# Designing a minibinder for a Nocardioides PqqD family protein

The target is a PqqD family protein from Nocardioides, and the sequence used here may be one domain of it.

Target sequence: MTDSGSSAAGVEPDDRAGAGGPADAGTAVWRRATSTAYVESADESDQRVVVLDLDHLELPPYVFEGSAAQIWGCIDGDRTVAEIVHDLAEAFEVPDDVVGPDVREFVDRLRDLGLIVADDVS

The binding site spans a helical region (including Ile71, Leu88, Phe92 and Phe106), strands (including Val39, Leu52 and Val63) and nearby loops. Acidic residues are scattered across it.

The starting design is a minibinder of 93 residues: MSEEEKKKKKEEEEEKELLKEIKRLAKILKKKGKQNPKPEEDPIERIKRLRKEGKLKPFQPPSIKSIKKYPKEALEEILERNKKILEEAEKEQ

Folding the sequences together gives this model.
């Protein structure tokens, strides 16, 4: 009957941002959901990805082309959205502001479709 | 039932069989923690290389497109990708 841990209940952070689609996606690391199956085209200069949602096979597959396919590839479990934005902006040699809104909106849409998941632990 | 309708139903059954097999393999890979591994080439390094080669298209607002039918080739490629991932996972064991 030890209760030393219960009196130090710890910090109860208001961590809604990490669980259910946070407004600050820049702190979460994202990965492709294990409920997806996908294939990339072999032509690296004209990239396409076909993605199946295995939990909803009644839905047609998704097709990502060009920049969408490149963002999908970046959602690899090692990057936050802020890091994806920065890395893409650097690689395309444009300001972060040019790609940031589009990347964030796309990531939000992928999350809403259930195609990616957050790893809130870092 | 017309021959056209019979052919349509046969194609639908073949598609359903491919989808079931893809899902079966994905469940096995999920239990092994190997579903959807990182790509071999980092996508950012690929973009930088394509830019240096003059082959990089400008960044454009990404969109999500849906196709109305599962293209059989794409389903077969997805199935083969998952089979290769499983084979690699079993060799590492």

All structures and binding effects below are computed, and however plausible, none has been measured. Each round makes substitutions in the binder and compares the result with the baseline, the best design so far.

## Round 1: Asp42Trp + Ile44Met + Tyr70Trp

With these substitutions, predicted affinity is much lower. Trp42, in a loop, still touches target Arg79 but cannot form the aspartate's salt bridge. Met44, in helix 2, loses target Cys74, and Trp70 lacks the tyrosine's hydrogen bond to the backbone of target Leu59. Any of these losses could contribute, and the starting design remains the baseline.

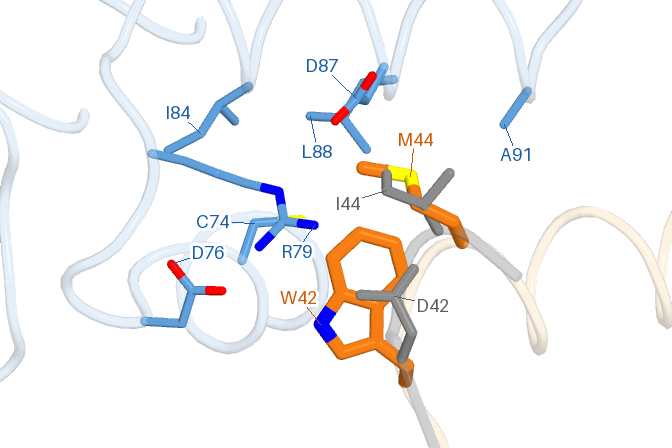
Ile44Met and Asp42Trp near target Cys74, Arg79, Asp87 and Leu88, with old side chains in gray, new ones in orange and target residues in blue. Throughout, dashed lines are the polar contacts of just the one model drawn; the text follows the consensus of the predictions, so the two can differ.

## Round 2: Ile22Leu + Ile47Leu + Arg51Asn

This combination underperforms in silico and is dropped. In helix 1, Leu22 shifts from target Leu52 to Ala37 and Leu54. In helix 2, Leu47 loses target Phe92, while Asn51 offers target Glu93 a hydrogen bond in place of a salt bridge. Leucine and isoleucine are the same size, but their different branching can change which neighbours they reach.

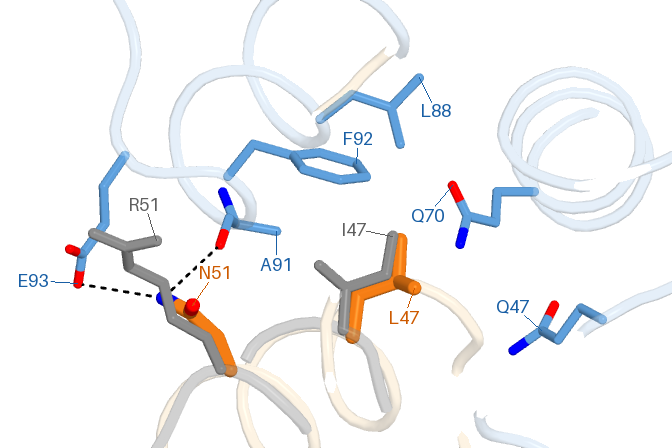
Ile47Leu and Arg51Asn beside target Gln70, Ala91, Phe92 and Glu93.

## Round 3: Phe59Trp + Pro61Lys + Glu77Ile

Together these are expected to enhance affinity. Trp59, in the binder's long central loop, keeps the phenylalanine's contacts, including target Ile71, Phe92 and Val99, and extends to Leu88 and Val103. It also hydrogen-bonds to target Asp102, as an indole NH can and a phenyl ring cannot.

Lys61 adds a salt bridge to target Glu105, and Ile77, in helix 3, puts a nonpolar side chain against target Val39. The round cannot apportion credit, and all three substitutions enter the baseline.

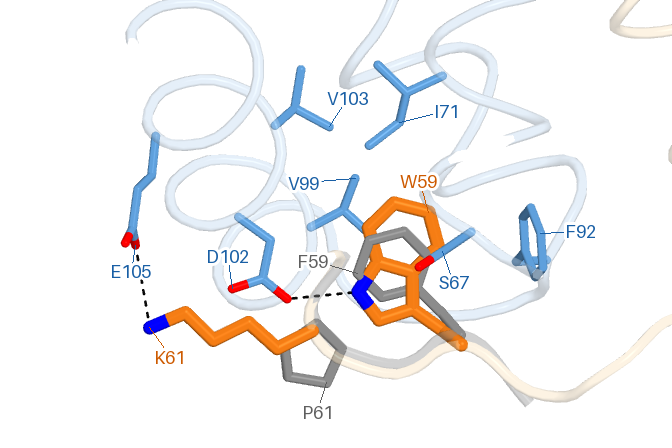
Phe59Trp and Pro61Lys among target Ile71, Phe92, Val99, Asp102, Val103 and Glu105.

## Round 4: Lys30Arg

The modelled interface improves with Lys30Arg. The lysine, in helix 1, only rests against target Thr34. Arginine hydrogen-bonds to that threonine, touches target Ser35 and forms a salt bridge with target Asp55. The charge is unchanged, so the benefit probably comes from the reach and extra hydrogen-bond donors of the guanidinium group. Arg30 is carried forward.

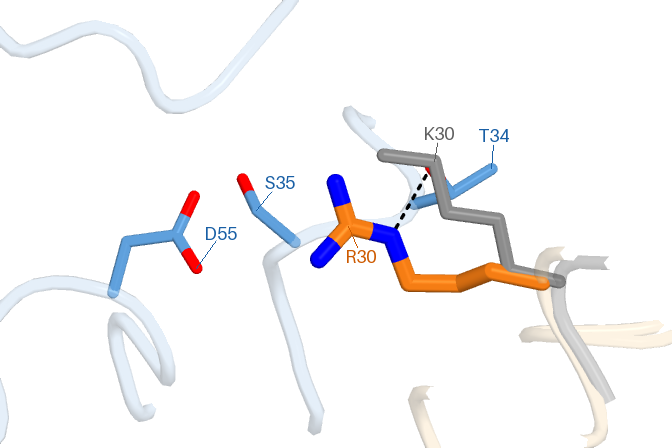
Lys30Arg with target Thr34, Ser35 and Asp55.

## Round 5: Arg30Thr + Arg49Ile + Ile78Gln

Predicted affinity is lower for this set, so the baseline stands. Thr30 retains only packing against target Thr34, and Ile49, in helix 2, gives up the salt bridge to target Glu44. In helix 3, Gln78 gains a hydrogen bond to the backbone of target Tyr38 but loses Ala37 and Leu52. The new polar contact apparently cannot offset the lost charge pairs and packing.

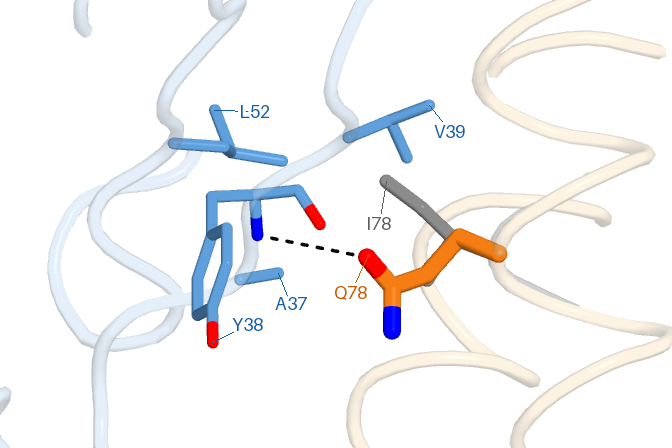
Ile78Gln against target Ala37, Tyr38, Val39 and Leu52.

## Round 6: Ile47Val + Pro71Gln + Ala74Leu

These changes are expected to reduce affinity and are not kept. Val47 has the same target partners as isoleucine. Loop residue Gln71 loses the proline's contact with target Val50, which Leu74 now reaches from helix 3. Elsewhere, binder Leu75 and Ile78 lose some packing. With gains and losses mixed, the contacts offer no clear explanation.

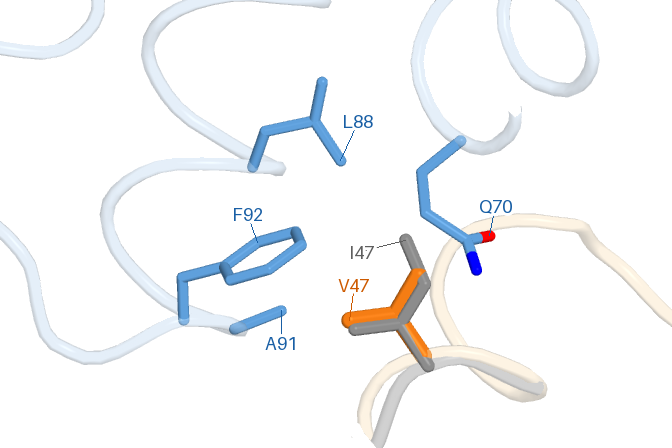
Ile47Val near target Gln70, Ala91 and Phe92.

## Round 7: Gln60Ser + Lys65Ala + Arg81Asn

The modelled interface deteriorates sharply, and the set is discarded. In the central loop, positions 60 and 65 keep their backbone hydrogen bonds to target Ser67 and Val63, but Ala65 cannot pair with target Glu65. Asn81, in helix 3, loses what was only a marginal contact. Binder Lys23, Gln35 and Asn36 also lose hydrogen bonds, so the effect may extend beyond the missing salt bridge.

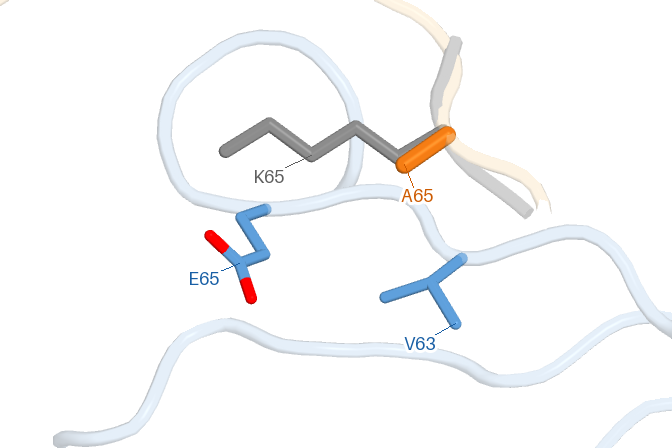
Lys65Ala beside target Val63 and Glu65.

## Round 8: Ile47Arg + Pro62Glu + Ile78Met

This design underperforms by a wide margin in silico and is set aside. Pro62, in the central loop, nestles among target Ala68, Ile71, Asp102 and Phe106. Glu62 leaves that pocket and lies near target Glu65, where like charges may repel. Arg47 hydrogen-bonds to target Gln70 but loses Ala91, and Met78 exchanges target Ala37 and Tyr38 for Val50. Position 62 is a plausible cause, though it is not tested alone.

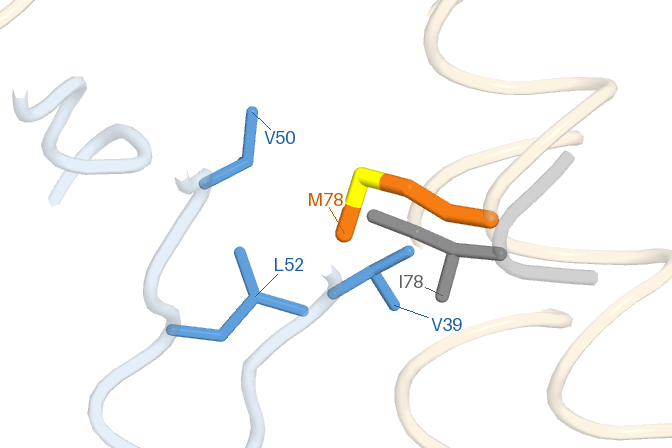
Ile78Met near target Val39, Val50 and Leu52, with the old binder laid onto the new pose.

## Round 9: Ile77Glu

Predicted affinity is lower with Ile77Glu, which reverses one substitution from round 3. Both side chains touch target Val39, and binder Arg81 even regains its contacts with target Tyr38. A hydrocarbon side chain probably suits the valine better than a carboxylate, which is costly to remove from water. Ile77 has an isolated predicted benefit and stays.

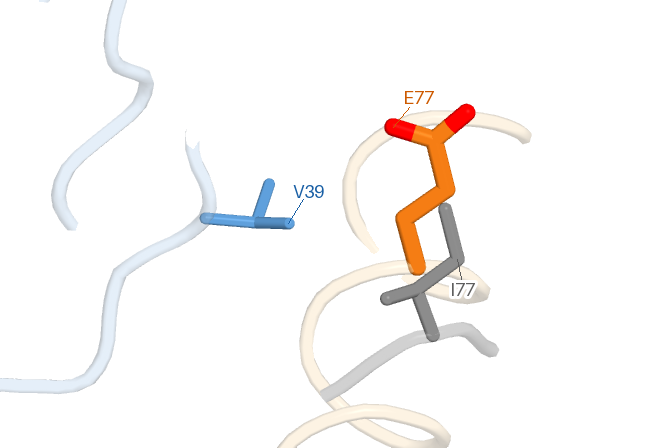
Ile77Glu next to target Val39.

## Round 10: Gln35Phe

Gln35Phe is expected to reduce affinity greatly. The glutamine, in the loop after helix 1, hydrogen-bonds to the backbone of target Thr36. Phenylalanine lies against target Thr34 and Thr36 but cannot make that bond, and binder Arg30 loses touch with target Ser35. Exposed backbone here seems to need a polar partner, so Gln35 is retained.

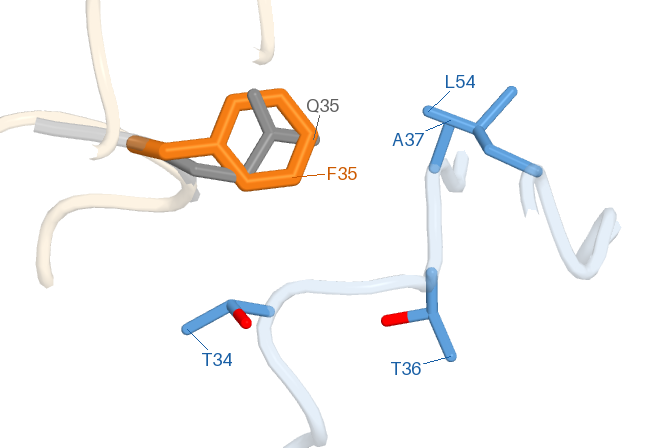
Gln35Phe with target Thr34, Thr36, Ala37 and Leu54.

## Round 11: Pro62Thr + Lys65Arg + Ile67Ala

The modelled interface deteriorates with these central-loop substitutions, leaving the baseline unchanged. Thr62 stays in the proline's pocket but no longer reaches target Ile71. Ala67 keeps its backbone hydrogen bond to target Pro61 while losing contact with target Val63. Arg65 preserves both the backbone bond and the salt bridge of the lysine, so thinner packing at 62 and 67 is the likelier explanation.

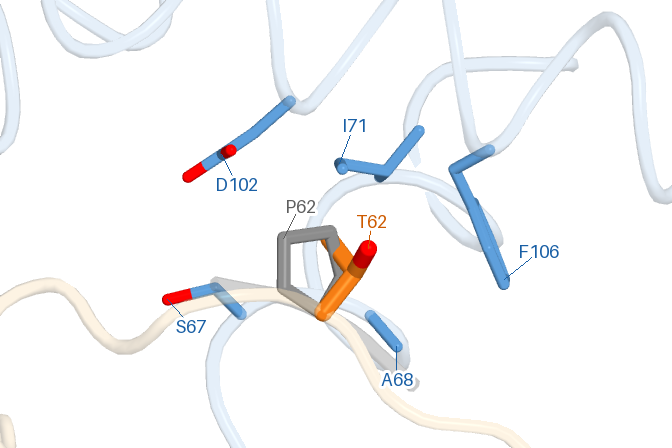
Pro62Thr among target Ala68, Ile71, Asp102 and Phe106.

## Round 12: Ile44Gln + Arg51Asp + Arg81Lys

Predicted affinity is far lower, and none of these is adopted. Gln44 loses the isoleucine's nonpolar contacts with target Cys74 and Leu88. Asp51 gives up both the salt bridge to target Glu93 and a hydrogen bond to the backbone of target Ala91. Lys81 gains a bond to the backbone of target Tyr38, which seems small compensation for the losses along helix 2.

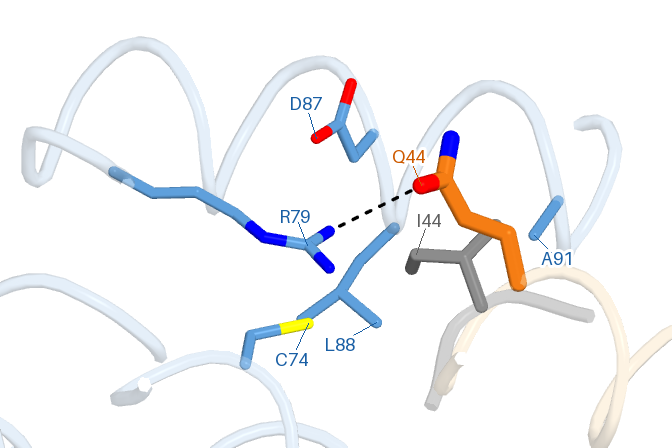
Ile44Gln near target Cys74, Asp87 and Leu88.

## Round 13: Arg30Lys + Asp42Glu + Ser66Pro

In silico, this trio underperforms heavily and is rejected. Lys30 surrenders the contacts gained in round 4, which probably explains part of the decline. Glu42 keeps the salt bridge to target Arg79, and Pro66 still touches target Pro60. However, binder Lys65 loses its salt bridge and Tyr70 a hydrogen bond, perhaps because proline constrains their loop.

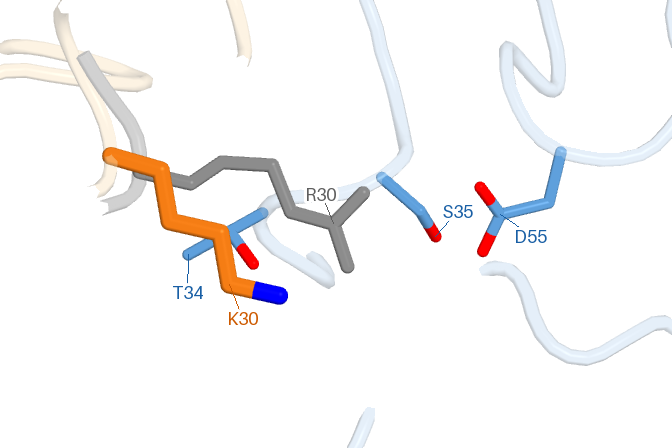
Arg30Lys with target Thr34, Ser35 and Asp55.

## Round 14: Ile78Tyr

A much lower predicted affinity follows from Ile78Tyr alone. Isoleucine fits against target Ala37, Tyr38, Val39 and Leu52, whereas tyrosine keeps only Ala37 and Val39. Binder Lys23 also loses its hydrogen bond to the backbone of target Leu54. Glutamine and methionine likewise covered this patch incompletely, suggesting that it favors a compact, branched shape. Ile78 stays.

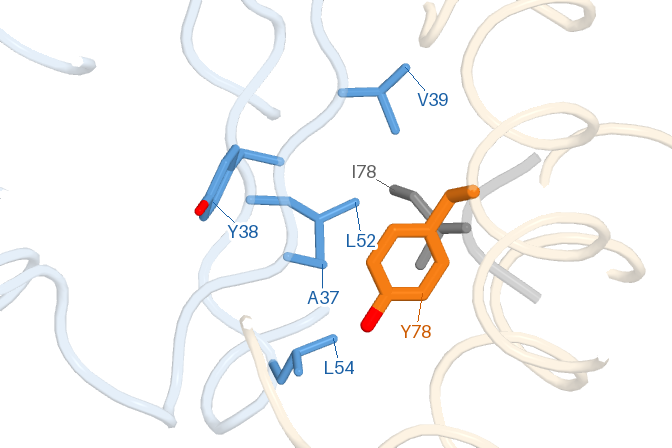
Ile78Tyr against target Ala37, Tyr38, Val39 and Leu52.

## Round 15: Gln60Ser

Gln60Ser leaves predicted affinity essentially unchanged, and the baseline keeps glutamine. Position 60 bonds to target Ser67 through its own backbone, which serine does equally well. The large decline in round 7 therefore probably involves Lys65Ala, Arg81Asn or both.

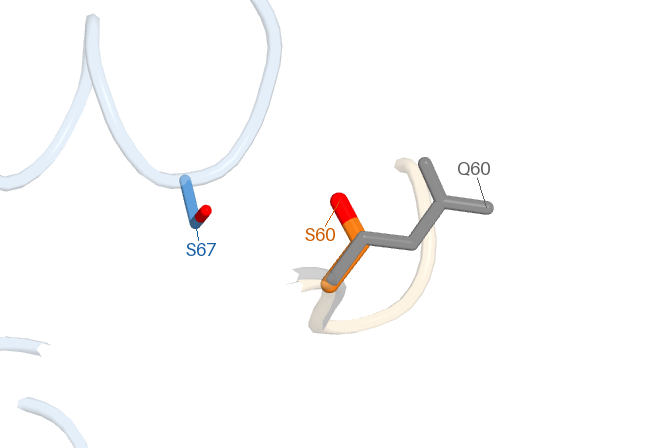
Gln60Ser beside target Ser67.

## Round 16: Lys65Pro + Ile67Thr + Ala74Asn

These substitutions are expected to reduce affinity severely and go no further. In the baseline, binder residues 65 and 67 pair backbone to backbone with target Val63 and Pro61. Both pairings disappear, along with the salt bridge to target Glu65. Proline has no backbone NH and restricts the chain, so it may dislodge the whole segment. Asn74, like alanine, only grazes the target.

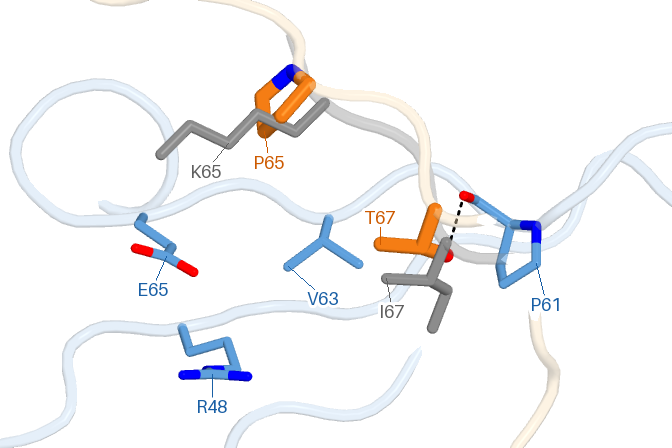
Lys65Pro and Ile67Thr near target Pro61, Val63 and Glu65.

## Round 17: Arg46Tyr

With Arg46Tyr, the design underperforms in silico. The arginine, in helix 2, forms a salt bridge with target Glu40, while tyrosine merely leans on target Glu44. Binder Lys55 gains a salt bridge to that glutamate, apparently without making up the difference. This acidic patch seems to prefer a positive charge at 46, and arginine remains.

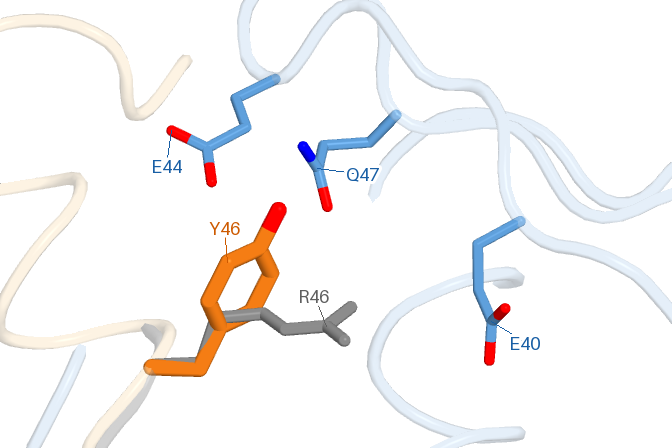
Arg46Tyr near target Glu40, Glu44 and Gln47.

## Round 18: Leu19Val + Lys38Arg + Arg49Lys

Conservative as these changes are, the modelled interface deteriorates markedly, and the baseline holds. Val19, in helix 1, still touches target Leu57, and loop residue Arg38 keeps the salt bridge to target Asp78. The one clear loss is at 49, where lysine fails to pair with target Glu44. Arginine's reach may matter there, but the contacts hardly explain so large an effect.

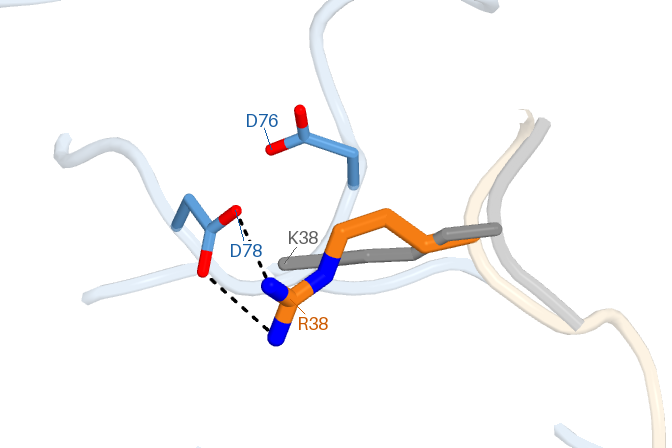
Lys38Arg beside target Asp76 and Asp78.

## Round 19: Lys23Leu + Trp59Phe + Lys61Pro

Predicted affinity is lower, and these substitutions are not taken up. Leu23, in helix 1, cannot hydrogen-bond to the backbone of target Leu54. Phe59 loses target Ile71, Leu88 and Val103 and the hydrogen bond to Asp102, while Pro61 lacks the salt bridge to target Glu105. This agrees with round 3 but again does not separate positions 59 and 61.

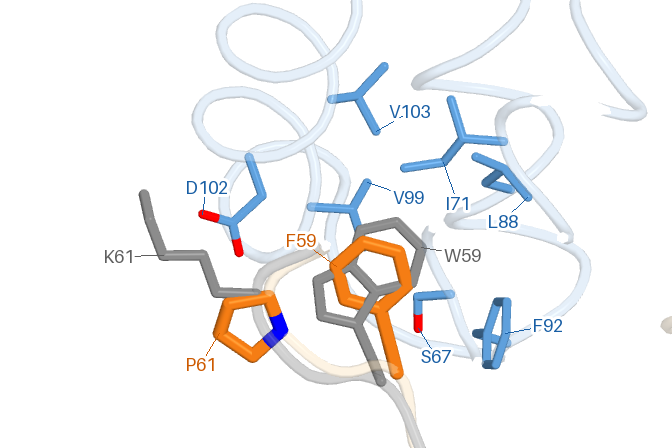
Trp59Phe and Lys61Pro among target Ile71, Leu88, Phe92, Asp102 and Val103.

## The final design

The best design is the baseline from round 4, carrying Lys30Arg + Phe59Trp + Pro61Lys + Glu77Ile. Its predicted affinity is much higher than that of the starting design, and its interface is modelled with confidence.

Final sequence: MSEEEKKKKKEEEEEKELLKEIKRLAKILRKKGKQNPKPEEDPIERIKRLRKEGKLKPWQKPSIKSIKKYPKEALEIILERNKKILEEAEKEQ

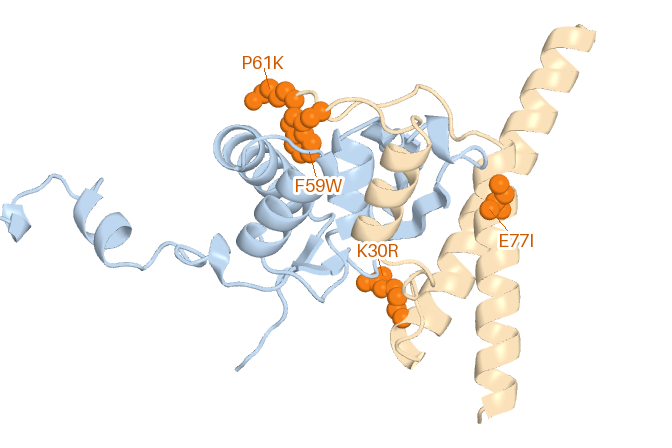
The final complex, with the target in pale blue, the binder in pale orange and side chains that differ from the start as orange spheres.

## What this target wants from a binder

The predictions favor closely fitted nonpolar side chains on two surfaces. Binder Ile44, Ile47, Trp59, Pro62 and Ile64 cover the target's helical region, while Ile67, Tyr70, Ile77 and Ile78 cover its strands and adjoining loops. Single substitutions support isoleucine at 77 and 78. The others rest on grouped changes or, for Ile64, on contacts alone.

Around these patches, the models favor positive charges that reach target acids: Arg30 to Asp55, Arg46 to Glu40 and, with less direct evidence, Arg49 to Glu44, Arg51 to Glu93, Lys61 to Glu105 and Lys65 to Glu65. They also favor a hydrogen-bonding side chain at binder position 35 and intact backbone pairing at 65 and 67. Position 60 accepts either glutamine or serine.

The predictions argue against aromatic rings at binder positions 35, 46 and 78, glutamate at 77 and lysine at 30. More tentatively, they disfavor acids at 51 and 62, glutamine at 44 and proline at 65 or 66.